# A nanobody against the helices of chorismate mutase

The starting design was a 114-residue nanobody (VHH), modelled against a helical face of chorismate mutase.

Target: MMQEKILSELAYLRQSIDNFDITLIHILAERFRCTQAIGRLKARYNLPAVDPLREQYQIKRLRKLAIDTHFDPDFAEKFLKFIIKEVVHQHEVIAEKQKIKKENLNESQN

Starting nanobody: QVQLVESGGGLVQVGGSLRLSCVVSGSISSRYDMGWYRQAPGKRREMVADIDSDGETLYAGSVKGRFTISRDNAKKTSYLQMNNVKPEDTGVYYCRLEGYGFYWGQGTQVTVSS

Backbone model:
């Protein structure tokens, strides 16, 4: 059986993790709002959803930040790649909607 | 937590009709677009219809004149009326909500049989 002191320390640490999770989700939510705005801008100017040079720059920057903060840079890269995959998917959805919107407007004018 | 729940999918004969519903639960902003997307086996998910917060509609060319999207803001629900269905309409139909967030439902199967 765990001592009451051990259970209290575990509960305290878990409360800290819960607070960090709240902050993490809020940061991700705002990041996705920004990337969605970029997606609408890309769609308006017919820019591609994928930007490999930007992605390589982001990976390099994030790996350096991970090293400087004593965090696993391989994990940081995997996390960023997962986020970027979803961002690109959302950009493709936004672009499809914009294309259909233009098609519908041209048809209504004819 | 925002959740989208589709219903109304199933088996329908060629030329028949089917009505899909999507109910939004949870807190959302006052302005959002609702849409329907579909994915056939081996194909990419494609837009079917969209209705904005002002009631303006968009339709993919392949469904124009056959499908109608509508919404009931009091019930936080969108509807997709599918008329004169064709075999190519077979697929999983996903509800989508776009506002302050970007949300998908889990999908409902529509199968068009001859």

Numbering runs sequentially along each chain, not by an antibody scheme. The structures and the direction of every binding change were computed, and none was confirmed by measurement.

The nanobody's Asp33 (CDR1), Asp50 (CDR2) and Glu98 (CDR3) formed salt bridges with target Lys97. In CDR3, Tyr100 lay against target Arg33, and Phe102 against target Gln36, Gln90, Val93 and Ile94. Framework Met47 covered target Glu96, Lys97 and Ile100, while Lys64 paired with target Glu107. Each candidate was built on the best design so far, the reference, and compared with it.

## CDR3 and the neighbouring loops

Looking at Phe102Leu, the predicted binding verdict was unfavorable. The candidate could not be placed reliably, suggesting that the smaller leucine did not replace the ring's coverage of target Val93 and Ile94 in this loop.

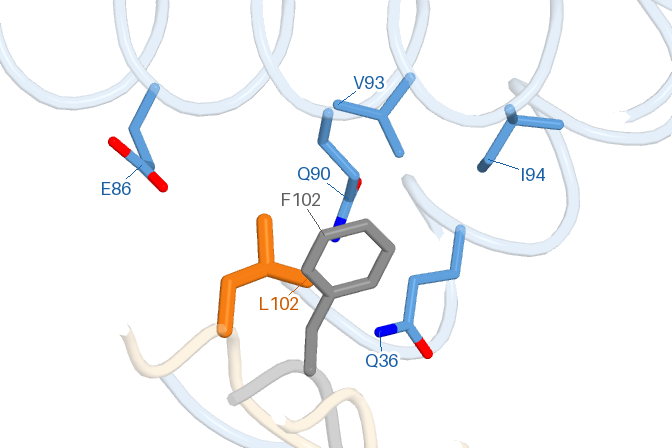
Phe102Leu near target Gln90, Val93 and Ile94, with the old side chain gray, the new one orange and target residues blue. The close-ups each come from a single predicted structure, whose polar contacts are dashed; some don't hold up in repeat predictions, and the text doesn't count them.

What Leu58Tyr/Phe102Ser did, basically, was reduce predicted binding. CDR2's Leu58 had rested against target Lys97, Lys101 and Asn104. Tyrosine added bulk there while serine removed the greasy ring at 102. No dependable pose emerged, and either swap could have been responsible.

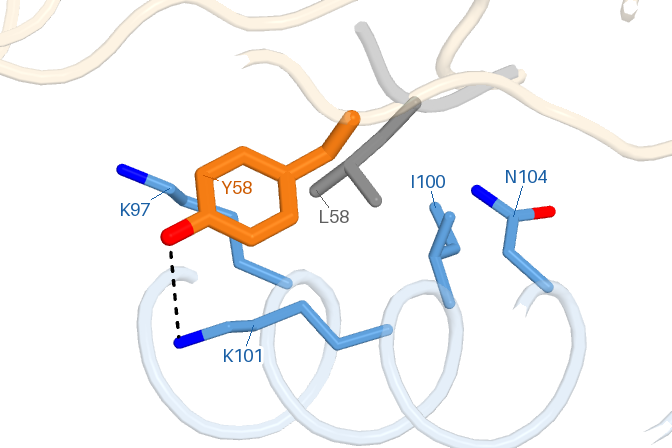
Leu58Tyr beside target Lys97, Ile100, Lys101 and Asn104.

Taken on its own, Glu98Arg appeared to disfavor binding in the prediction. Glu98 had bridged to target Arg40 and Lys97, so the reversed charge plausibly repelled both, though the candidate's placement was too uncertain to show it.

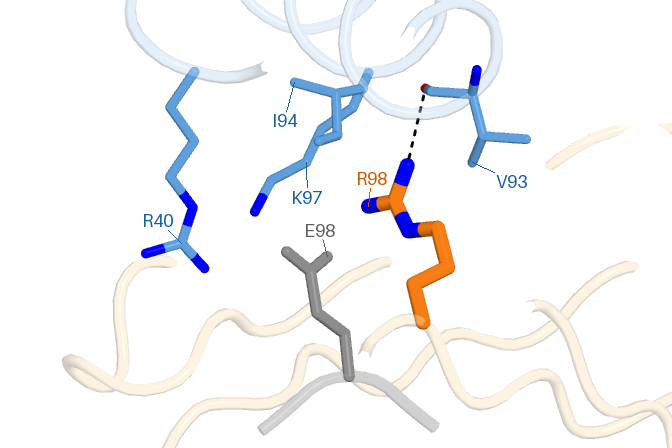
Glu98Arg with target Arg40, Val93, Ile94 and Lys97.

Next came Ile28Val/Tyr100Phe, and the computed outcome for binding was a decline. CDR1's Ile28 had no steady target contact. Tyr100 had touched target Arg33 and shared a backbone hydrogen bond with it, both of which phenylalanine could in principle keep. The pose became uncertain, and those contacts did not explain why.

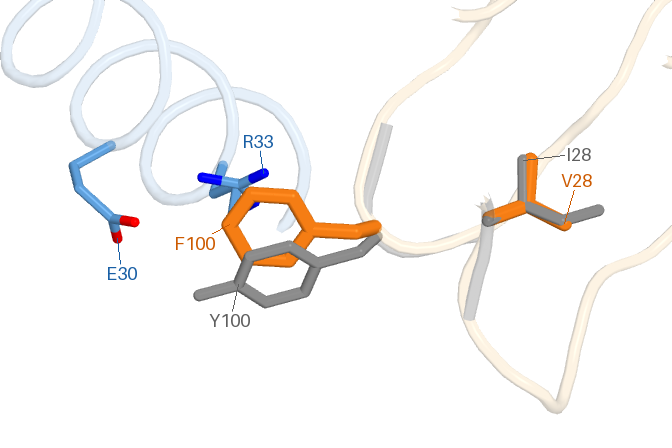
Ile28Val/Tyr100Phe laid onto the earlier pose, with target Glu30 and Arg33.

The Asp50Asn/Phe102Gly variant was predicted to be detrimental. Asparagine removed a charge that had paired with target Lys97, and glycine removed the side chain covering target Val93 and Ile94. Either loss could account for the lack of a settled pose.

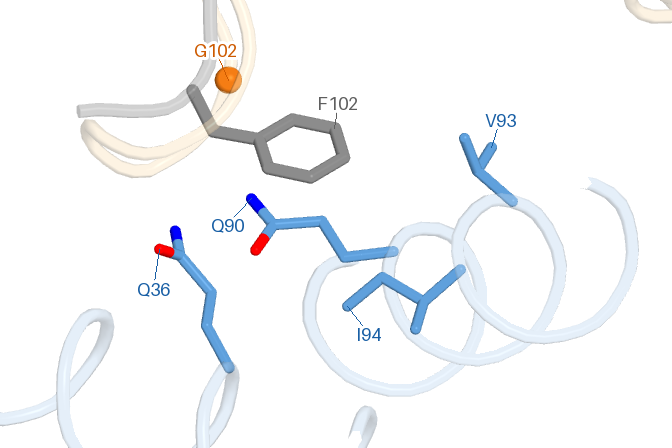
Phe102Gly laid onto the earlier pose, near target Gln36, Gln90, Val93 and Ile94.

Looking at Asp50Leu/Tyr100Arg, the modelled binding verdict was unfavorable, with no trustworthy placement. Leucine could not form the salt bridge to target Lys97, and arginine may have brought like charge up to target Arg33. The two effects could not be separated.

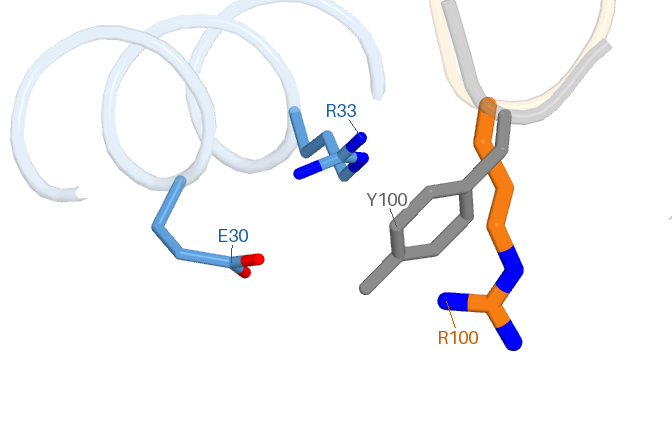
Tyr100Arg laid onto the earlier pose, beside target Glu30 and Arg33.

## The CDR2 edge, CDR1 and CDR3

What Tyr59Glu did was reduce predicted binding and leave the pose unresolved. CDR2's Tyr59 had made only a backbone hydrogen bond, to target Asn104. Perhaps an acid was unwelcome toward the end of the site bearing target Glu107, but that is a guess.

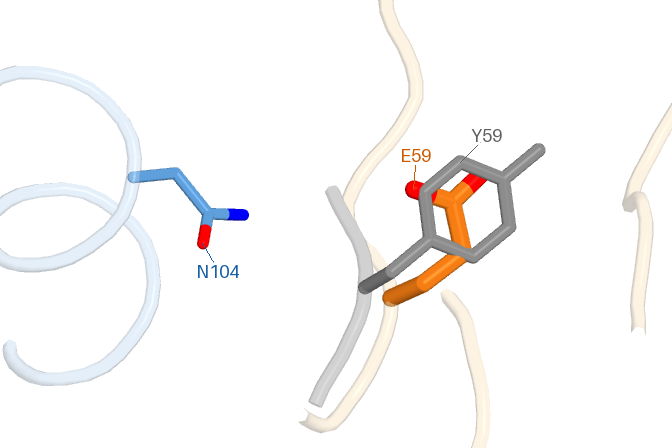
Tyr59Glu beside target Asn104.

Taken together, Ile28Val/Phe102Met appeared to disfavor binding, and the model found no convincing arrangement. Flexible methionine may have covered target Val93 and Ile94 less well than the ring, though the swap at 28 was never tested alone.

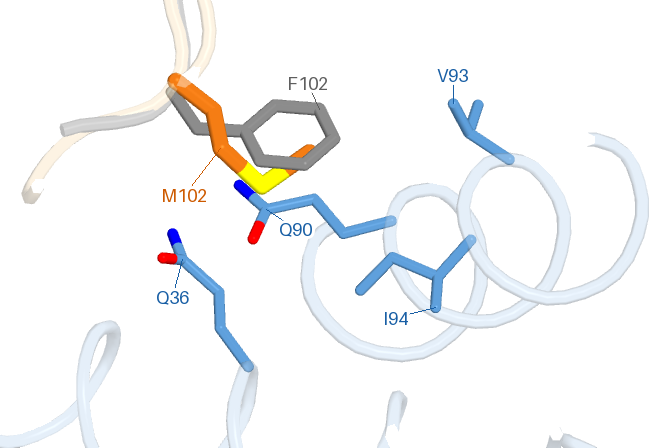
Phe102Met laid onto the earlier pose, near target Gln36, Gln90, Val93 and Ile94.

With Asp33Trp, the computed outcome for binding was a decline. A bulky, neutral ring replaced a salt-bridge partner of target Lys97. Lost charge pairing or crowding could explain why the candidate had no reliable pose. The starting design was still the reference.

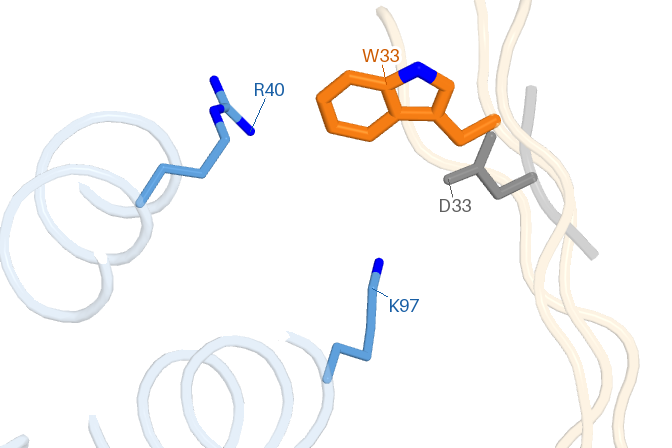
Asp33Trp near target Arg40 and Lys97.

The Tyr59Lys variant was predicted to be beneficial, and it became the reference. The backbone hydrogen bond to target Asn104 persisted, so direct contacts did not explain the gain. Given the result with glutamate, a longer-range preference for positive charge seemed possible.

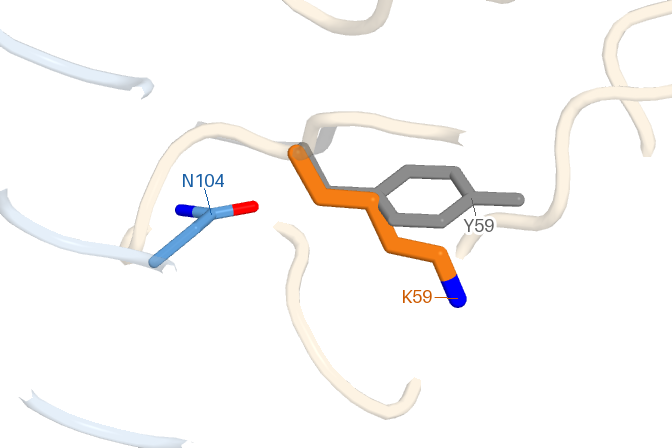
Tyr59Lys beside target Asn104.

Looking at Lys59Tyr/Tyr100Phe, the predicted binding verdict was strongly unfavorable, and the placement was uncertain. This undid the previous gain and also removed the hydroxyl of Tyr100, a residue that in the reference hydrogen-bonded to target Glu30. Both may have mattered.

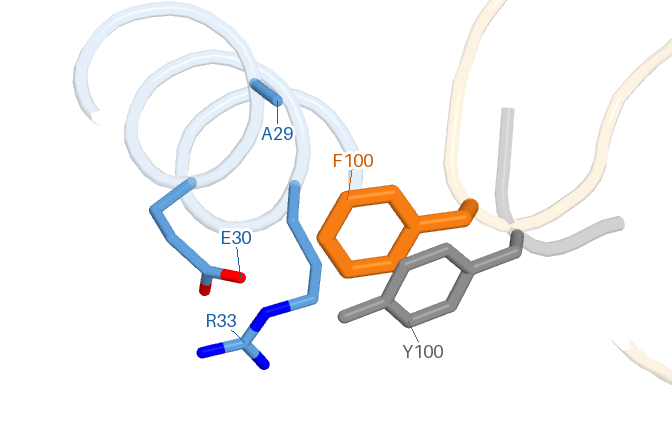
Tyr100Phe with target Ala29, Glu30 and Arg33.

## CDR3 across the helices, and position 58

What Tyr100Leu/Gly101Leu did, basically, was boost predicted binding, making it the new reference. Leu100 gave up the Glu30 hydrogen bond but nestled against target Ala29, Phe32 and Arg33, with backbone hydrogen bonds to target Gln36 and Gln90. Gly101 had made no steady contact, whereas Leu101 reached target Phe32 and Glu86.

The nanobody's Gly99 and Phe102 also gained backbone hydrogen bonds, to target Gln36 and Glu86 respectively. Its Tyr37 lost touch with target Val93, its Leu58 left target Asn104, and its Arg96 no longer sat close to the like charge of target Lys97. The loop seemed to have reseated with better nonpolar coverage, though neither leucine could be credited alone.

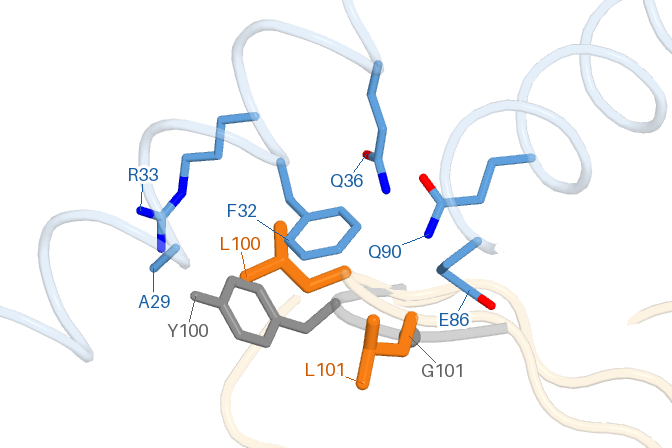
Tyr100Leu/Gly101Leu with the old binder laid onto the new pose, near target Ala29, Phe32, Arg33, Gln36, Glu86 and Gln90.

Taken together, Leu58Lys/Phe102Tyr appeared to disfavor binding heavily, and no credible pose was computed. Lysine put positive charge where leucine had touched target Lys97 and Lys101. Tyrosine added a hydroxyl to the ring lying against target Gln90 and Val93. Either could have been costly.

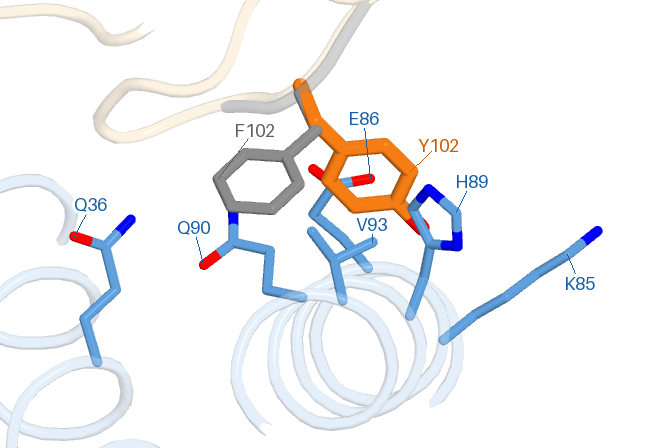
Phe102Tyr laid onto the earlier pose, near target Glu86, His89, Gln90 and Val93.

The next swap was Phe102His, and the predicted outcome for binding was a steep decline. The model could not settle on a placement. A polar ring was presumably a poor partner for target Val93.

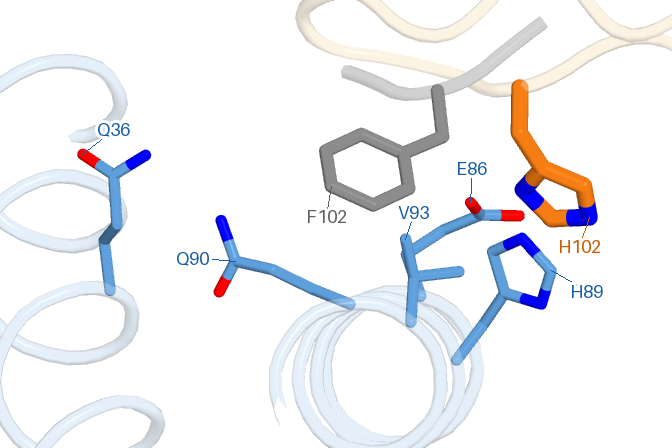
Phe102His near target Glu86, His89, Gln90 and Val93.

The Leu58Pro/Gly99Asp variant was predicted to be severely detrimental. Pro58 kept target Lys101 but traded Lys97 for Ile100. Asp99 retained the backbone hydrogen bond to target Gln36, and Phe102 regained target Ile94. These modest shifts did not explain so large a drop, although both swaps could have strained the backbone.

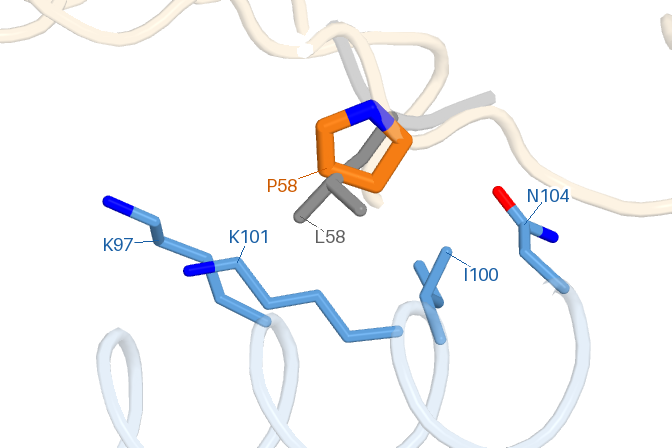
Leu58Pro beside target Lys97, Ile100, Lys101 and Asn104.

Looking at Phe102Leu in this remodelled loop, the computed binding verdict was unfavorable. Leu102 kept target Gln90 and Val93 and added His89. However, its backbone hydrogen bond to target Glu86 disappeared, as did Leu101's contact with that residue, which may have outweighed the addition.

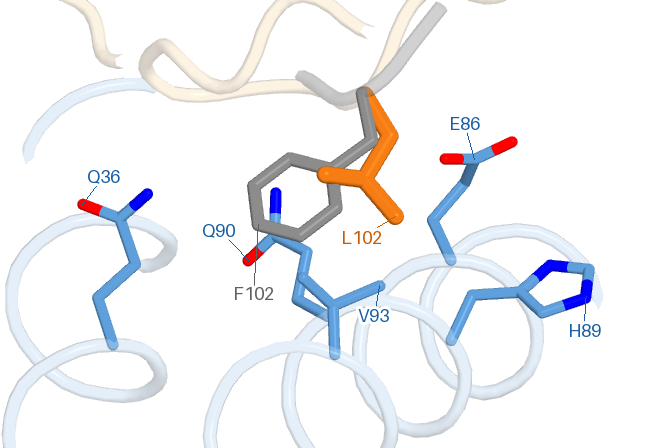
Phe102Leu near target Glu86, His89, Gln90 and Val93.

What Glu98Leu/Phe102Leu did was boost predicted binding, and it became the reference. Position 98 exchanged its salt bridge with target Lys97 for contact with target Gln90. Leu102 touched target His89, Gln90 and Val93, this time keeping the backbone hydrogen bond to Glu86. The nanobody's Arg96 again lay close to target Lys97.

Since Phe102Leu alone had lost ground, Glu98Leu made the difference in this pairing, perhaps by letting the loop sit more snugly. It was not tested with Phe102 present.

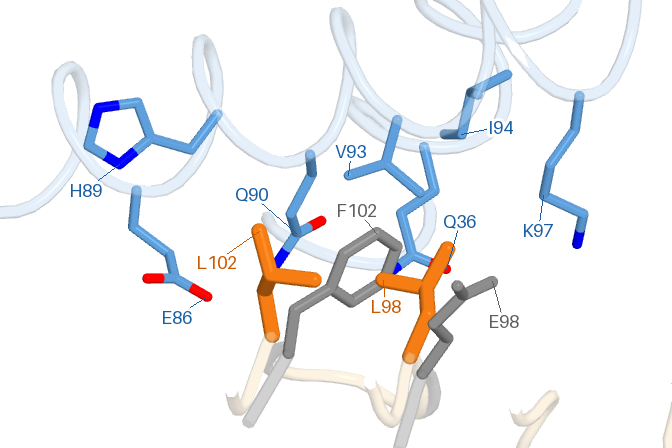
Glu98Leu/Phe102Leu near target Glu86, His89, Gln90, Val93 and Lys97.

## The whole interface

The best design carried Tyr59Lys/Glu98Leu/Tyr100Leu/Gly101Leu/Phe102Leu. It was predicted to bind far better than the start, with moderate confidence in the modelled interface.

Final nanobody: QVQLVESGGGLVQVGGSLRLSCVVSGSISSRYDMGWYRQAPGKRREMVADIDSDGETLKAGSVKGRFTISRDNAKKTSYLQMNNVKPEDTGVYYCRLLGLLLYWGQGTQVTVSS

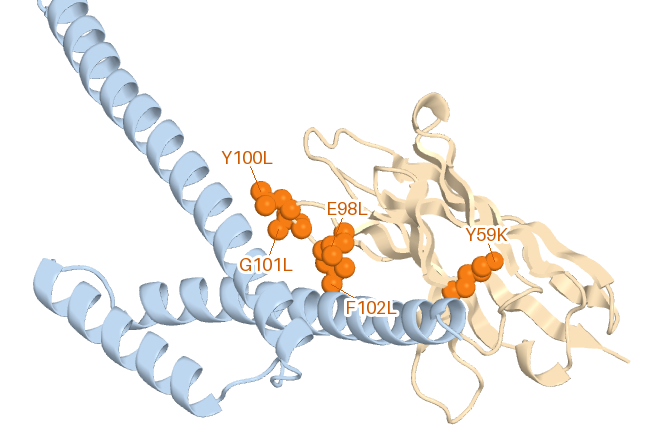
The final complex, with the target pale blue, the binder pale orange and side chains that differ from the start as orange spheres.

The predictions favored a nonpolar CDR3 anchored by backbone hydrogen bonds to target Gln36, Glu86 and Gln90. Leucines at nanobody positions 100 and 101 together covered the patch around target Phe32. Position 102 suited a hydrophobic side chain against target Val93, with leucine favored only alongside Leu98.

Around target Lys97, the favored designs kept the nanobody's acidic Asp33 and Asp50 and its nonpolar Met47 and Leu58. Toward target Asn104 and Glu107, they had lysine at 59 and retained Lys64, although Met47 and Lys64 were never varied.

The predictions argued against arginine at 98, glutamate at 59, tryptophan at 33 and histidine at 102. Replacing Asp50, Leu58 or Gly99 also looked risky, but that evidence came only from paired swaps.